# Antibody Fv variants against a YCII-related domain-containing protein

The target was a YCII-related domain-containing protein from Nocardioidaceae.

Target sequence: MALVAVVYAYNDLPDVRAEHLDAHRGFLGSQDTLVLSGPTSDGSALLVFEGEIATVEAILDDDPFLAAGLIKERRIFEWTPVLGSWKSQLGL

Starting Fv, numbered sequentially along each chain: VH: EVQLVQSGAEVKKPGASVKVSCKASGYNLTYLNIHWVRQAPGQGLEWIGGINMKIGYPIYRRKFQGRVTMTADTSTSTVYMELSSLRSEDTAVYYCARSDYNRLDYWGQGTLVTVSS VL: DVQVTQSPSSLSASVGDRVTITCRSSQSLPPEIQKGLLSWYLHKPGKAPQLLIYEASNRASGVPDRFSGSGSGTDFTLTISSLQPEDFATYYCMQKFLRQSTFGQGTKVEIK

Computed backbone of the complex, before any changes:
Amino acid sequence: MALVAVVYAYNDLPDVRAEHLDAHRGFLGSQDTLVLSGPTSDGSALLVFEGEIATVEAILDDDPFLAAGLIKERRIFEWTPVLGSWKSQLGL
Amino acid sequence: EVQLVQSGAEVKKPGASVKVSCKASGYNLTYLNIHWVRQAPGQGLEWIGGINMKIGYPIYRRKFQGRVTMTADTSTSTVYMELSSLRSEDTAVYYCARSDYNRLDYWGQGTLVTVSS
Amino acid sequence: DVQVTQSPSSLSASVGDRVTITCRSSQSLPPEIQKGLLSWYLHKPGKAPQLLIYEASNRASGVPDRFSGSGSGTDFTLTISSLQPEDFATYYCMQKFLRQSTFGQGTKVEIK
Repeated sequence: MALVAVVYAYNDLPDVRAEHLDAHRGFLGSQDTLVLSGPTSDGSALLVFEGEIATVEAILDDDPFLAAGLIKERRIFEWTPVLGSWKSQLGL
Repeated sequence: EVQLVQSGAEVKKPGASVKVSCKASGYNLTYLNIHWVRQAPGQGLEWIGGINMKIGYPIYRRKFQGRVTMTADTSTSTVYMELSSLRSEDTAVYYCARSDYNRLDYWGQGTLVTVSS
Repeated sequence: DVQVTQSPSSLSASVGDRVTITCRSSQSLPPEIQKGLLSWYLHKPGKAPQLLIYEASNRASGVPDRFSGSGSGTDFTLTISSLQPEDFATYYCMQKFLRQSTFGQGTKVEIK
């Protein structure tokens, strides 16, 4: 099972972010392959999906935050968990 | 508000396939995610899988992998579930439901599929 | 695969009784994540299932206050504080685990 890690860096557009936040959360809530997502302390976001890079890119191209111009940079990586207490618990 | 209307009852022979439709109407259909659940006679609810309407990348319960195919038609707001190589134990009422924030909040009326020789 | 076990399988009760149903998952997740992936449903013959509780403890829209959910770790509870005539049904919990969802086997609540 392959995982894909995504890091969002945002443009500094707090009014745009607030306007589109509900749609963004609704979009993510509809994604069955999303494993975990959340904000980071530097204002970025980290998302983890099951699947392949091309598939995750196609999914995230429909994120309302992207269409709103909020995404400054979207970095996408294939990610292979090697260690960690959650690896066994999640069946990874 | 979302309403889900399913296609009518089906009678099939073992080895055949069945394709059940689930048509959505209402508000906020942009990221509609439809899951399928069945209940065989005398049994509990059994989750089958799901598909996002717009993005079209299905997930399937491992038990059904290889026999189930889910597709979506965004122009008609309709999702389809096809189950192949039918057996008598596939006789059940099949439900579609919207999955939103990991919960199944709106349900279709159910479609009875009967598999008999 | 994750197994989800409900207890009891059935119970008999009278209108006005307090009813408690438990749901136990064979696989644990960090407690706050697992709460977010646990939901409860009501199902009557001839009708579609109905969402009652999501994220372990939140009532769905239109669900009466007599229904409550609680729990942590692998153990979750649905409570009906004062059973009403319309509450005689089969109740299911559902646990999401990665790309899989699993219903418990169900608890039938019957009139005594």

All structures and binding outcomes here came from prediction, and none was measured.

## Design 1: heavy H35K and heavy Y57F

With heavy H35K and Y57F, predicted binding fell sharply. Heavy H35 in CDR-H1 had hydrogen-bonded to and rested against target D32, while heavy Y57 in CDR-H2 lay against target T55 and I59. The variant could not be placed reliably on the target, and neither edit could be blamed alone. The starting Fv remained the baseline.

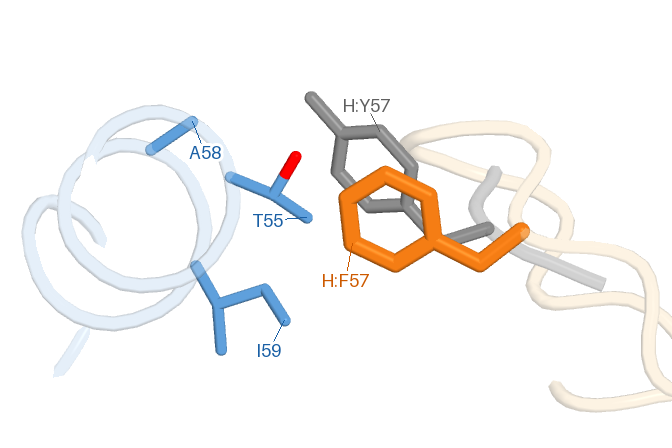
Heavy Y57F near target T55, A58 and I59, with the old side chain gray, the new one orange and target residues blue. Throughout, dashed lines are the polar contacts of just the one model drawn; a bond that most other predictions lack is treated as absent in the text.

## Design 2: heavy Y31W

Heavy Y31W was predicted to be unfavorable for this target. The CDR-H1 tyrosine had packed against target F27 and P64. Tryptophan offered a larger aromatic surface, but it yielded no dependable model of the complex, so contacts could not explain the decline. The edit was dropped.

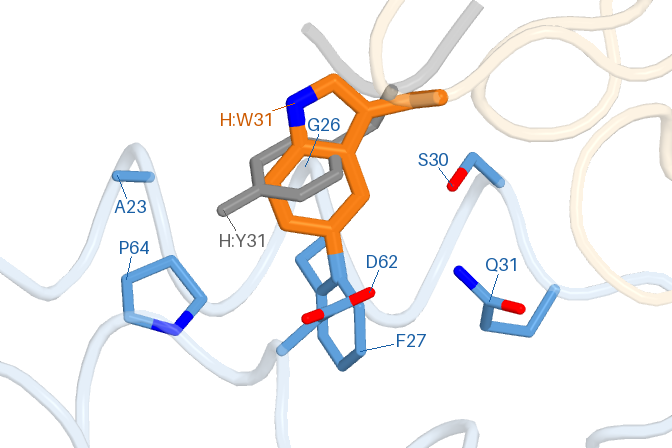
Heavy Y31W beside target residues including F27, S30 and P64.

## Design 3: heavy N52L and heavy I55R

Heavy N52L and I55R left the Fv a much weaker predicted binder. In CDR-H2, heavy N52 had hydrogen-bonded to target S30, and heavy I55 had packed against target I59. No reliable binding mode emerged. Losing the polar amide or placing a charge at a nonpolar contact could each have been costly, and neither edit was kept.

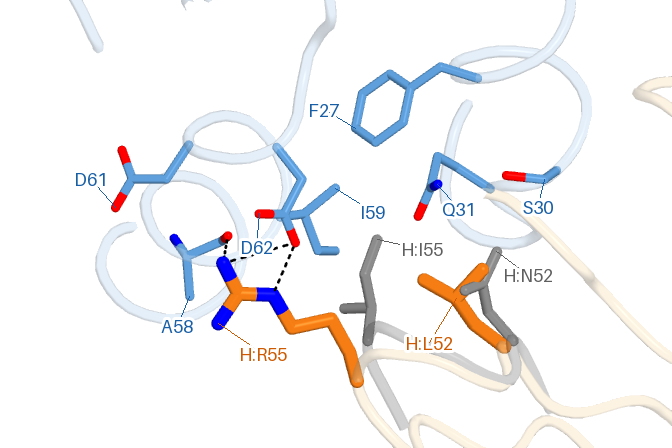
Heavy N52L and I55R near target S30, Q31, I59 and D62.

## Design 4: heavy H35N

The effect of heavy H35N was to lower predicted affinity greatly. Histidine had both packed against and hydrogen-bonded to target D32. The smaller asparagine could in principle also donate a hydrogen bond, but the modelled complex was too uncertain to show what changed. The baseline kept histidine.

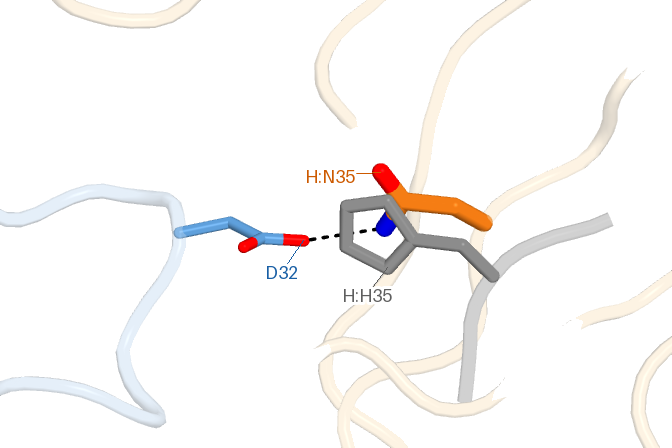
Heavy H35N beside target D32.

## Design 5: light S28R

With light S28R, predicted binding stayed about the same. Serine and arginine alike only grazed target Q89, suggesting that this CDR-L1 side chain contributed little. A hydrogen bond appeared between heavy Y101 and the backbone of target R25, without evident benefit. The edit was not adopted.

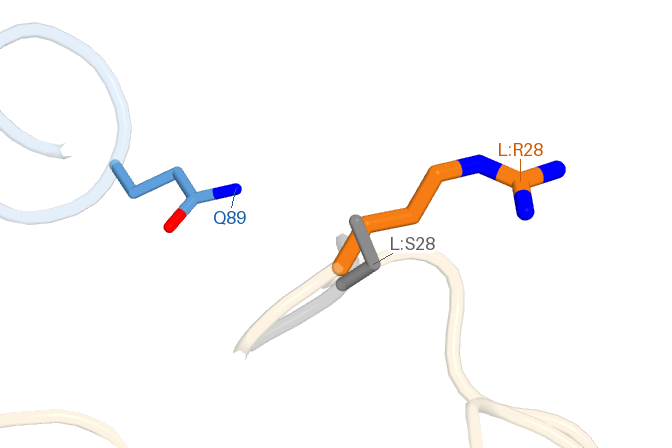
Light S28R beside target Q89.

## Design 6: heavy I55L

Heavy I55L had essentially no predicted effect on binding. Leucine packed against target I59 as isoleucine had, so this CDR-H2 site appeared to accept either aliphatic shape. Packing was lost between heavy H35 and target D32, and between light L29 and target L90, at no clear cost. The baseline was unchanged.

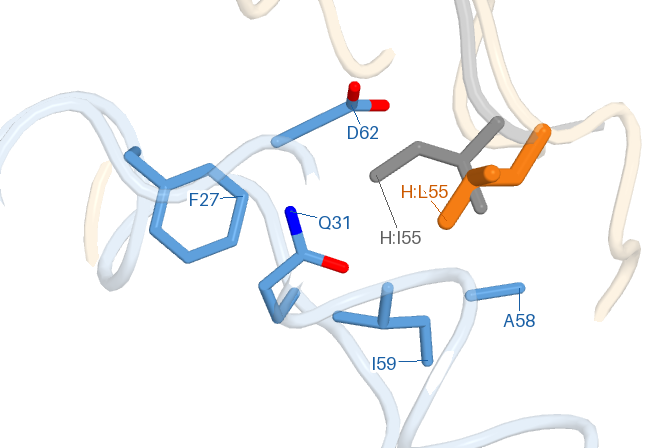
Heavy I55L near target A58, I59 and D62.

## Design 7: light R99S

Light R99S made the Fv a stronger predicted binder. The CDR-L3 arginine had lain against target T33 and E50, forming a salt bridge with the latter. Serine instead hydrogen-bonded to target E50 through its backbone and hydroxyl. Heavy Y101 and light K96 also gained hydrogen bonds to the target backbone at R25 and D32, respectively. The smaller residue may have let the loop settle more snugly. This design became the baseline.

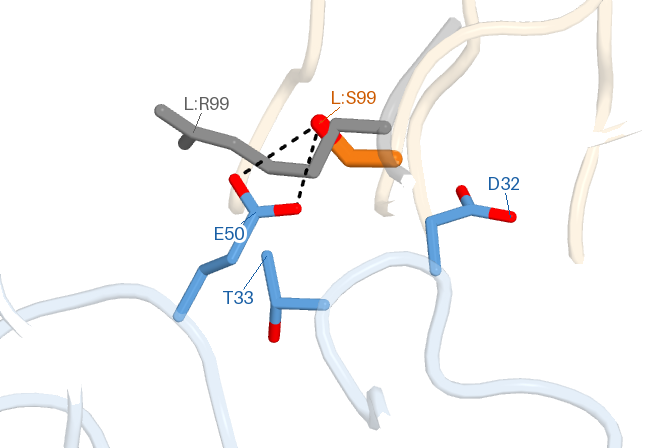
Light R99S near target D32, T33 and E50.

## Design 8: light F97E and light S99H

Together, light F97E and S99H lowered predicted affinity severely. Light F97 had packed against target Q89 and L90, and light S99 had hydrogen-bonded to target E50. The variant had no trustworthy placement. A carboxylate beside the target leucine or renewed bulk at light position 99 could have disrupted CDR-L3, but the effects were not separated. Both edits were discarded.

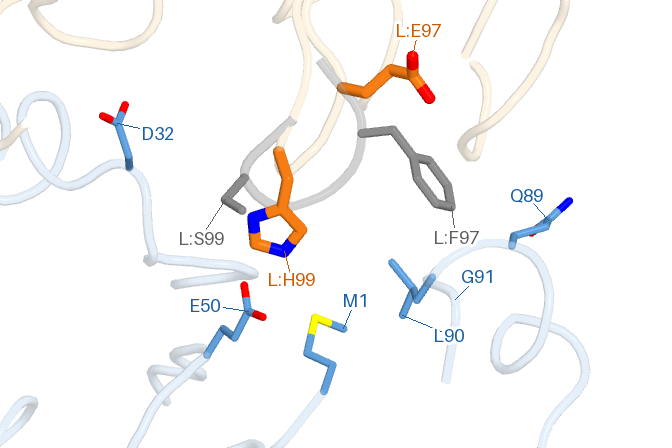
Light F97E and S99H near target E50, Q89 and L90.

## Design 9: light I33L

Predicted binding held roughly steady with light I33L. Both isomers packed against target L36 and W86, suggesting that hydrophobic character mattered more than branching at this CDR-L1 position. The baseline retained isoleucine.

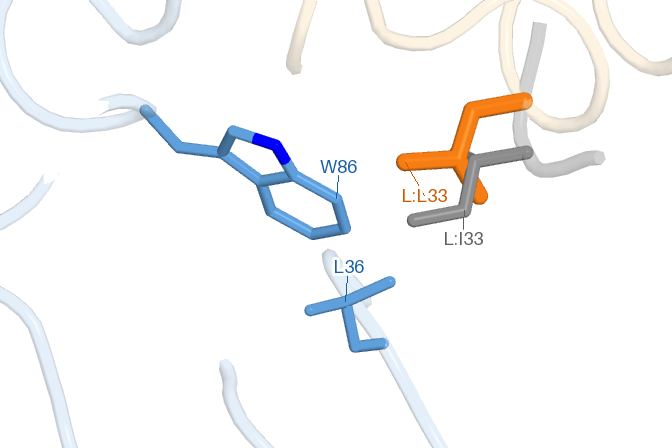
Light I33L beside target L36 and W86.

## Design 10: heavy H35N

On the baseline carrying light S99, heavy H35N was predicted to be favorable. Asparagine preserved the hydrogen bond to target D32 without the histidine's packing. Heavy S99 gained a hydrogen bond to that aspartate, heavy N52 exchanged its bond to the target S30 backbone for one to target Q31, and heavy I55 reached target A58. Heavy N33 stopped packing against target S30.

Only light R99S distinguished this variant from design 4, so the preference at heavy position 35 apparently depended on its surroundings. The edit was carried forward.

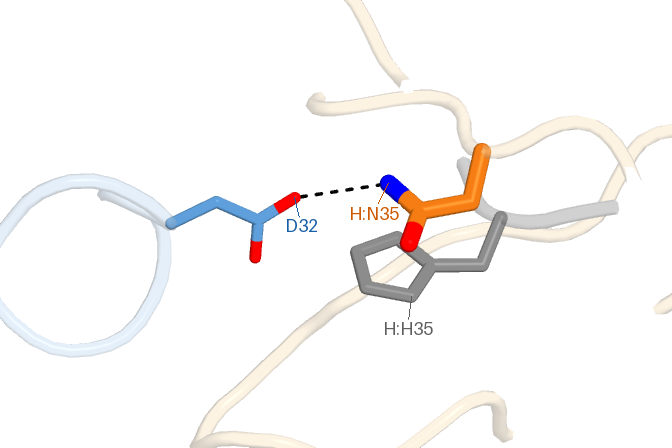
Heavy H35N with target D32.

## Design 11: heavy N33V

Heavy N33V left the Fv a weaker predicted binder. The CDR-H1 asparagine had hydrogen-bonded to target D32 and the backbone of target S30, whereas valine merely rested against the aspartate. New packing of heavy Y57 against target T33 and light L29 against target Q89 seemingly did not repay the lost polar contacts. Asparagine was retained.

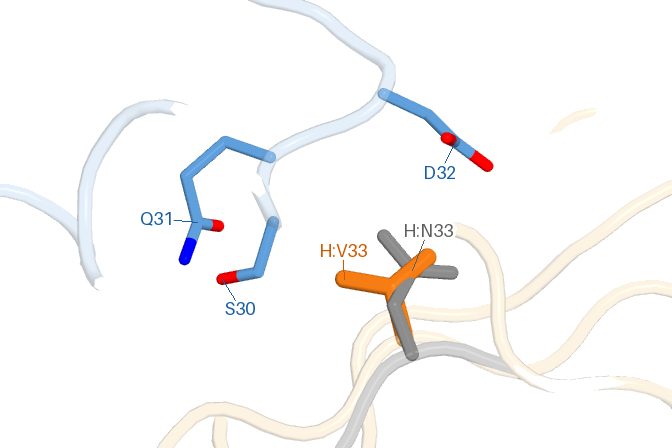
Heavy N33V near target S30, Q31 and D32.

## Design 12: heavy Y57S and heavy Y101F

The combined effect of heavy Y57S and Y101F was to raise predicted affinity. Serine gave up most of the CDR-H2 tyrosine's contact with target T55. In CDR-H3, phenylalanine lost the hydrogen bonds to the backbone of target R25 and G26, but kept the packing against target G26 and G29 and the main-chain bond to the latter. Heavy N33 also lost its bond to target D32.

These losses did not explain the gain, although they suggested that the hydroxyl of heavy Y101 was dispensable. Both edits entered the baseline.

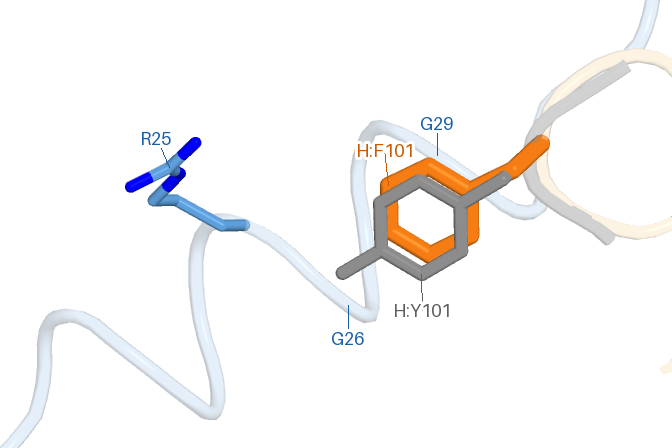
Heavy Y101F near target R25, G26 and G29.

## Design 13: heavy Y31W and heavy S99Y

With heavy Y31W and S99Y, predicted binding barely moved. Tryptophan extended the packing from target F27 and P64 to target A23 and G26. In CDR-H3, tyrosine replaced the serine's hydrogen bond to target D32 with packing against target S30 and D32.

That aspartate also lost its hydrogen bond from heavy N35 and salt bridge with light K96, while gaining a bond from heavy N33 and packing from heavy I59 and light K96. Gains and losses may have cancelled, and the baseline stood.

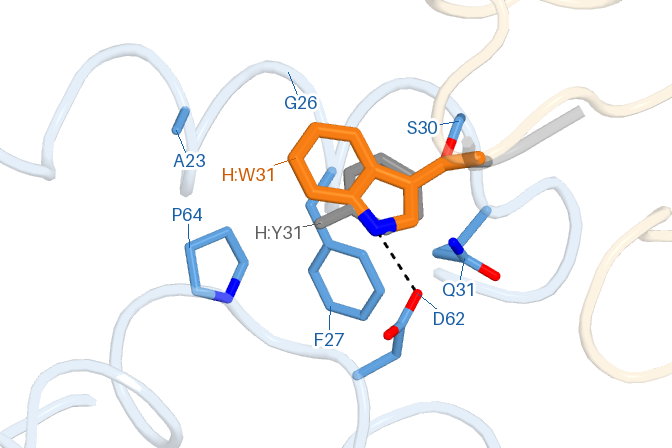
Heavy Y31W near target A23, G26, F27 and P64.

## Design 14: heavy N35H

Heavy N35H was predicted to be strongly unfavorable. Histidine hydrogen-bonded to target D32 just as asparagine had, but heavy S99 lost its bond to that aspartate and heavy N52 lost its bond to target Q31. In this setting the larger ring may have disturbed the neighboring polar contacts. The baseline kept asparagine.

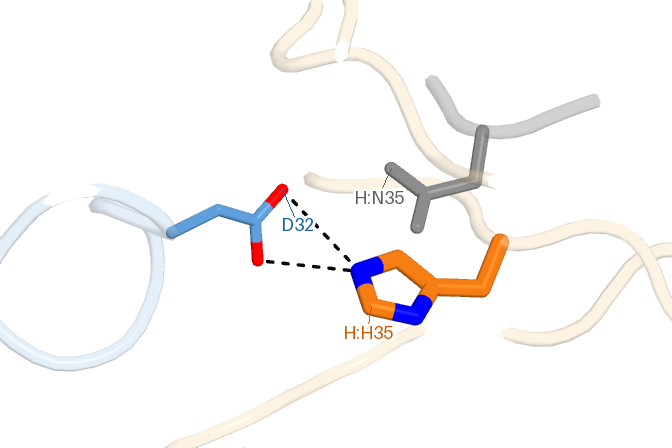
Heavy N35H beside target D32.

## Design 15: heavy S99Y and light Q27S

Heavy S99Y and light Q27S yielded a stronger predicted binder. Tyrosine traded the serine's hydrogen bond to target D32 for packing along target S30, Q31 and D32. Light S27 only brushed target Q89, whereas the CDR-L1 glutamine had hydrogen-bonded to the backbone of target S88 and Q89. Light K96 went from a salt bridge with target D32 to packing against it.

Broader aromatic coverage may have outweighed the polar losses, though neither edit was tested alone. Both were carried forward.

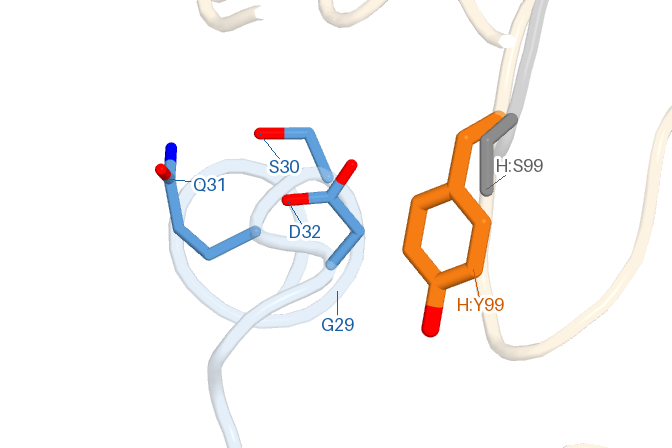
Heavy S99Y near target G29, S30, Q31 and D32.

## Design 16: heavy Y31W and heavy N35H

Introduced together, heavy Y31W and N35H raised predicted affinity. Tryptophan kept the contacts with target F27, S30 and P64, added packing against target A23 and G26, and gave up a hydrogen bond to the target D62 backbone. Histidine retained the bond to target D32 and also packed against it. Light L29 reached target Q89, while heavy N52 lost its bond to target Q31.

Each edit had been unfavorable alone on an earlier baseline. With tyrosine now at heavy position 99, histidine had no serine hydrogen bond there to disrupt, which may partly explain the reversal. The pair joined the baseline.

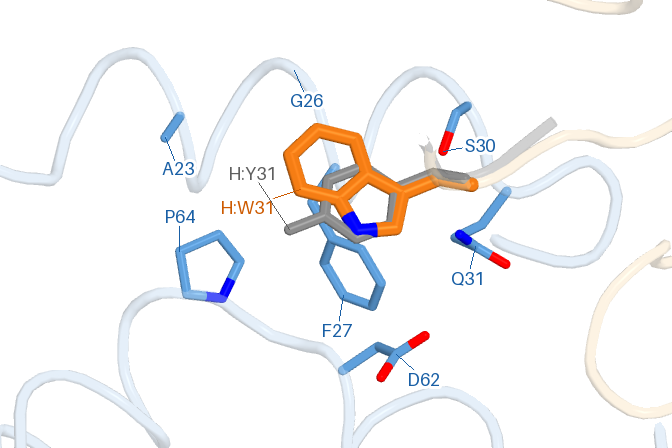
Heavy Y31W with target A23, G26, F27, D62 and P64.

## Design 17: light S28T

With light S28T, predicted binding remained about level. Serine and threonine both hydrogen-bonded to target Q89 through the CDR-L1 backbone, which probably made the added methyl group unimportant. The edit was not kept.

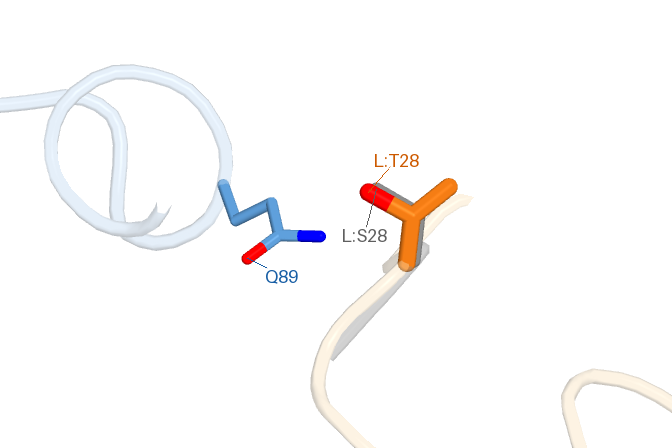
Light S28T beside target Q89.

## The combined edits

Design 16 was the best overall, with predicted binding far stronger than that of the starting Fv. It carried heavy Y31W, Y57S, S99Y and Y101F and light Q27S and R99S, with heavy position 35 back at histidine. Its interface was modelled with confidence.

Final sequence: VH: EVQLVQSGAEVKKPGASVKVSCKASGYNLTWLNIHWVRQAPGQGLEWIGGINMKIGSPIYRRKFQGRVTMTADTSTSTVYMELSSLRSEDTAVYYCARYDFNRLDYWGQGTLVTVSS VL: DVQVTQSPSSLSASVGDRVTITCRSSSSLPPEIQKGLLSWYLHKPGKAPQLLIYEASNRASGVPDRFSGSGSGTDFTLTISSLQPEDFATYYCMQKFLSQSTFGQGTKVEIK

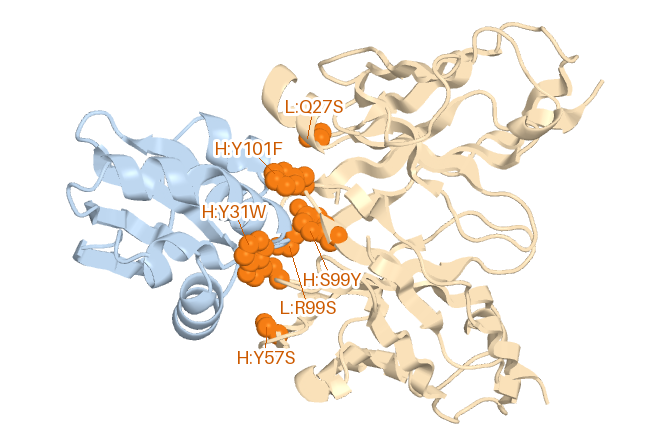
The final complex, with the target pale blue, the binder pale orange and side chains that differ from the start as orange spheres.

The predictions favored aromatic side chains along the target stretch from A23 to D32: heavy W31 against target F27 and nearby P64, heavy F101 over the helical glycines G26 and G29 of the target, and heavy Y99 along target S30 to D32. Each was adopted with a partner edit, so individual contributions remained uncertain. Around target S30 and D32, hydrogen-bond donors were preferred, with asparagine at heavy position 33 and histidine or asparagine at heavy position 35, depending strongly on the surrounding residues.

The favored models also placed a small hydroxyl side chain at light position 99 against target E50, and isoleucine or leucine at heavy position 55 and light position 33 against target I59 and W86, respectively. Light L29, F97 and L98 covered target L90, and heavy K54 formed a salt bridge with target D62. The predictions disfavored valine at heavy position 33 and arginine at light position 99. On the weaker evidence of paired edits, they also argued against lysine at heavy position 35, leucine at heavy position 52, and charges at the nonpolar contacts of heavy I55 and light F97.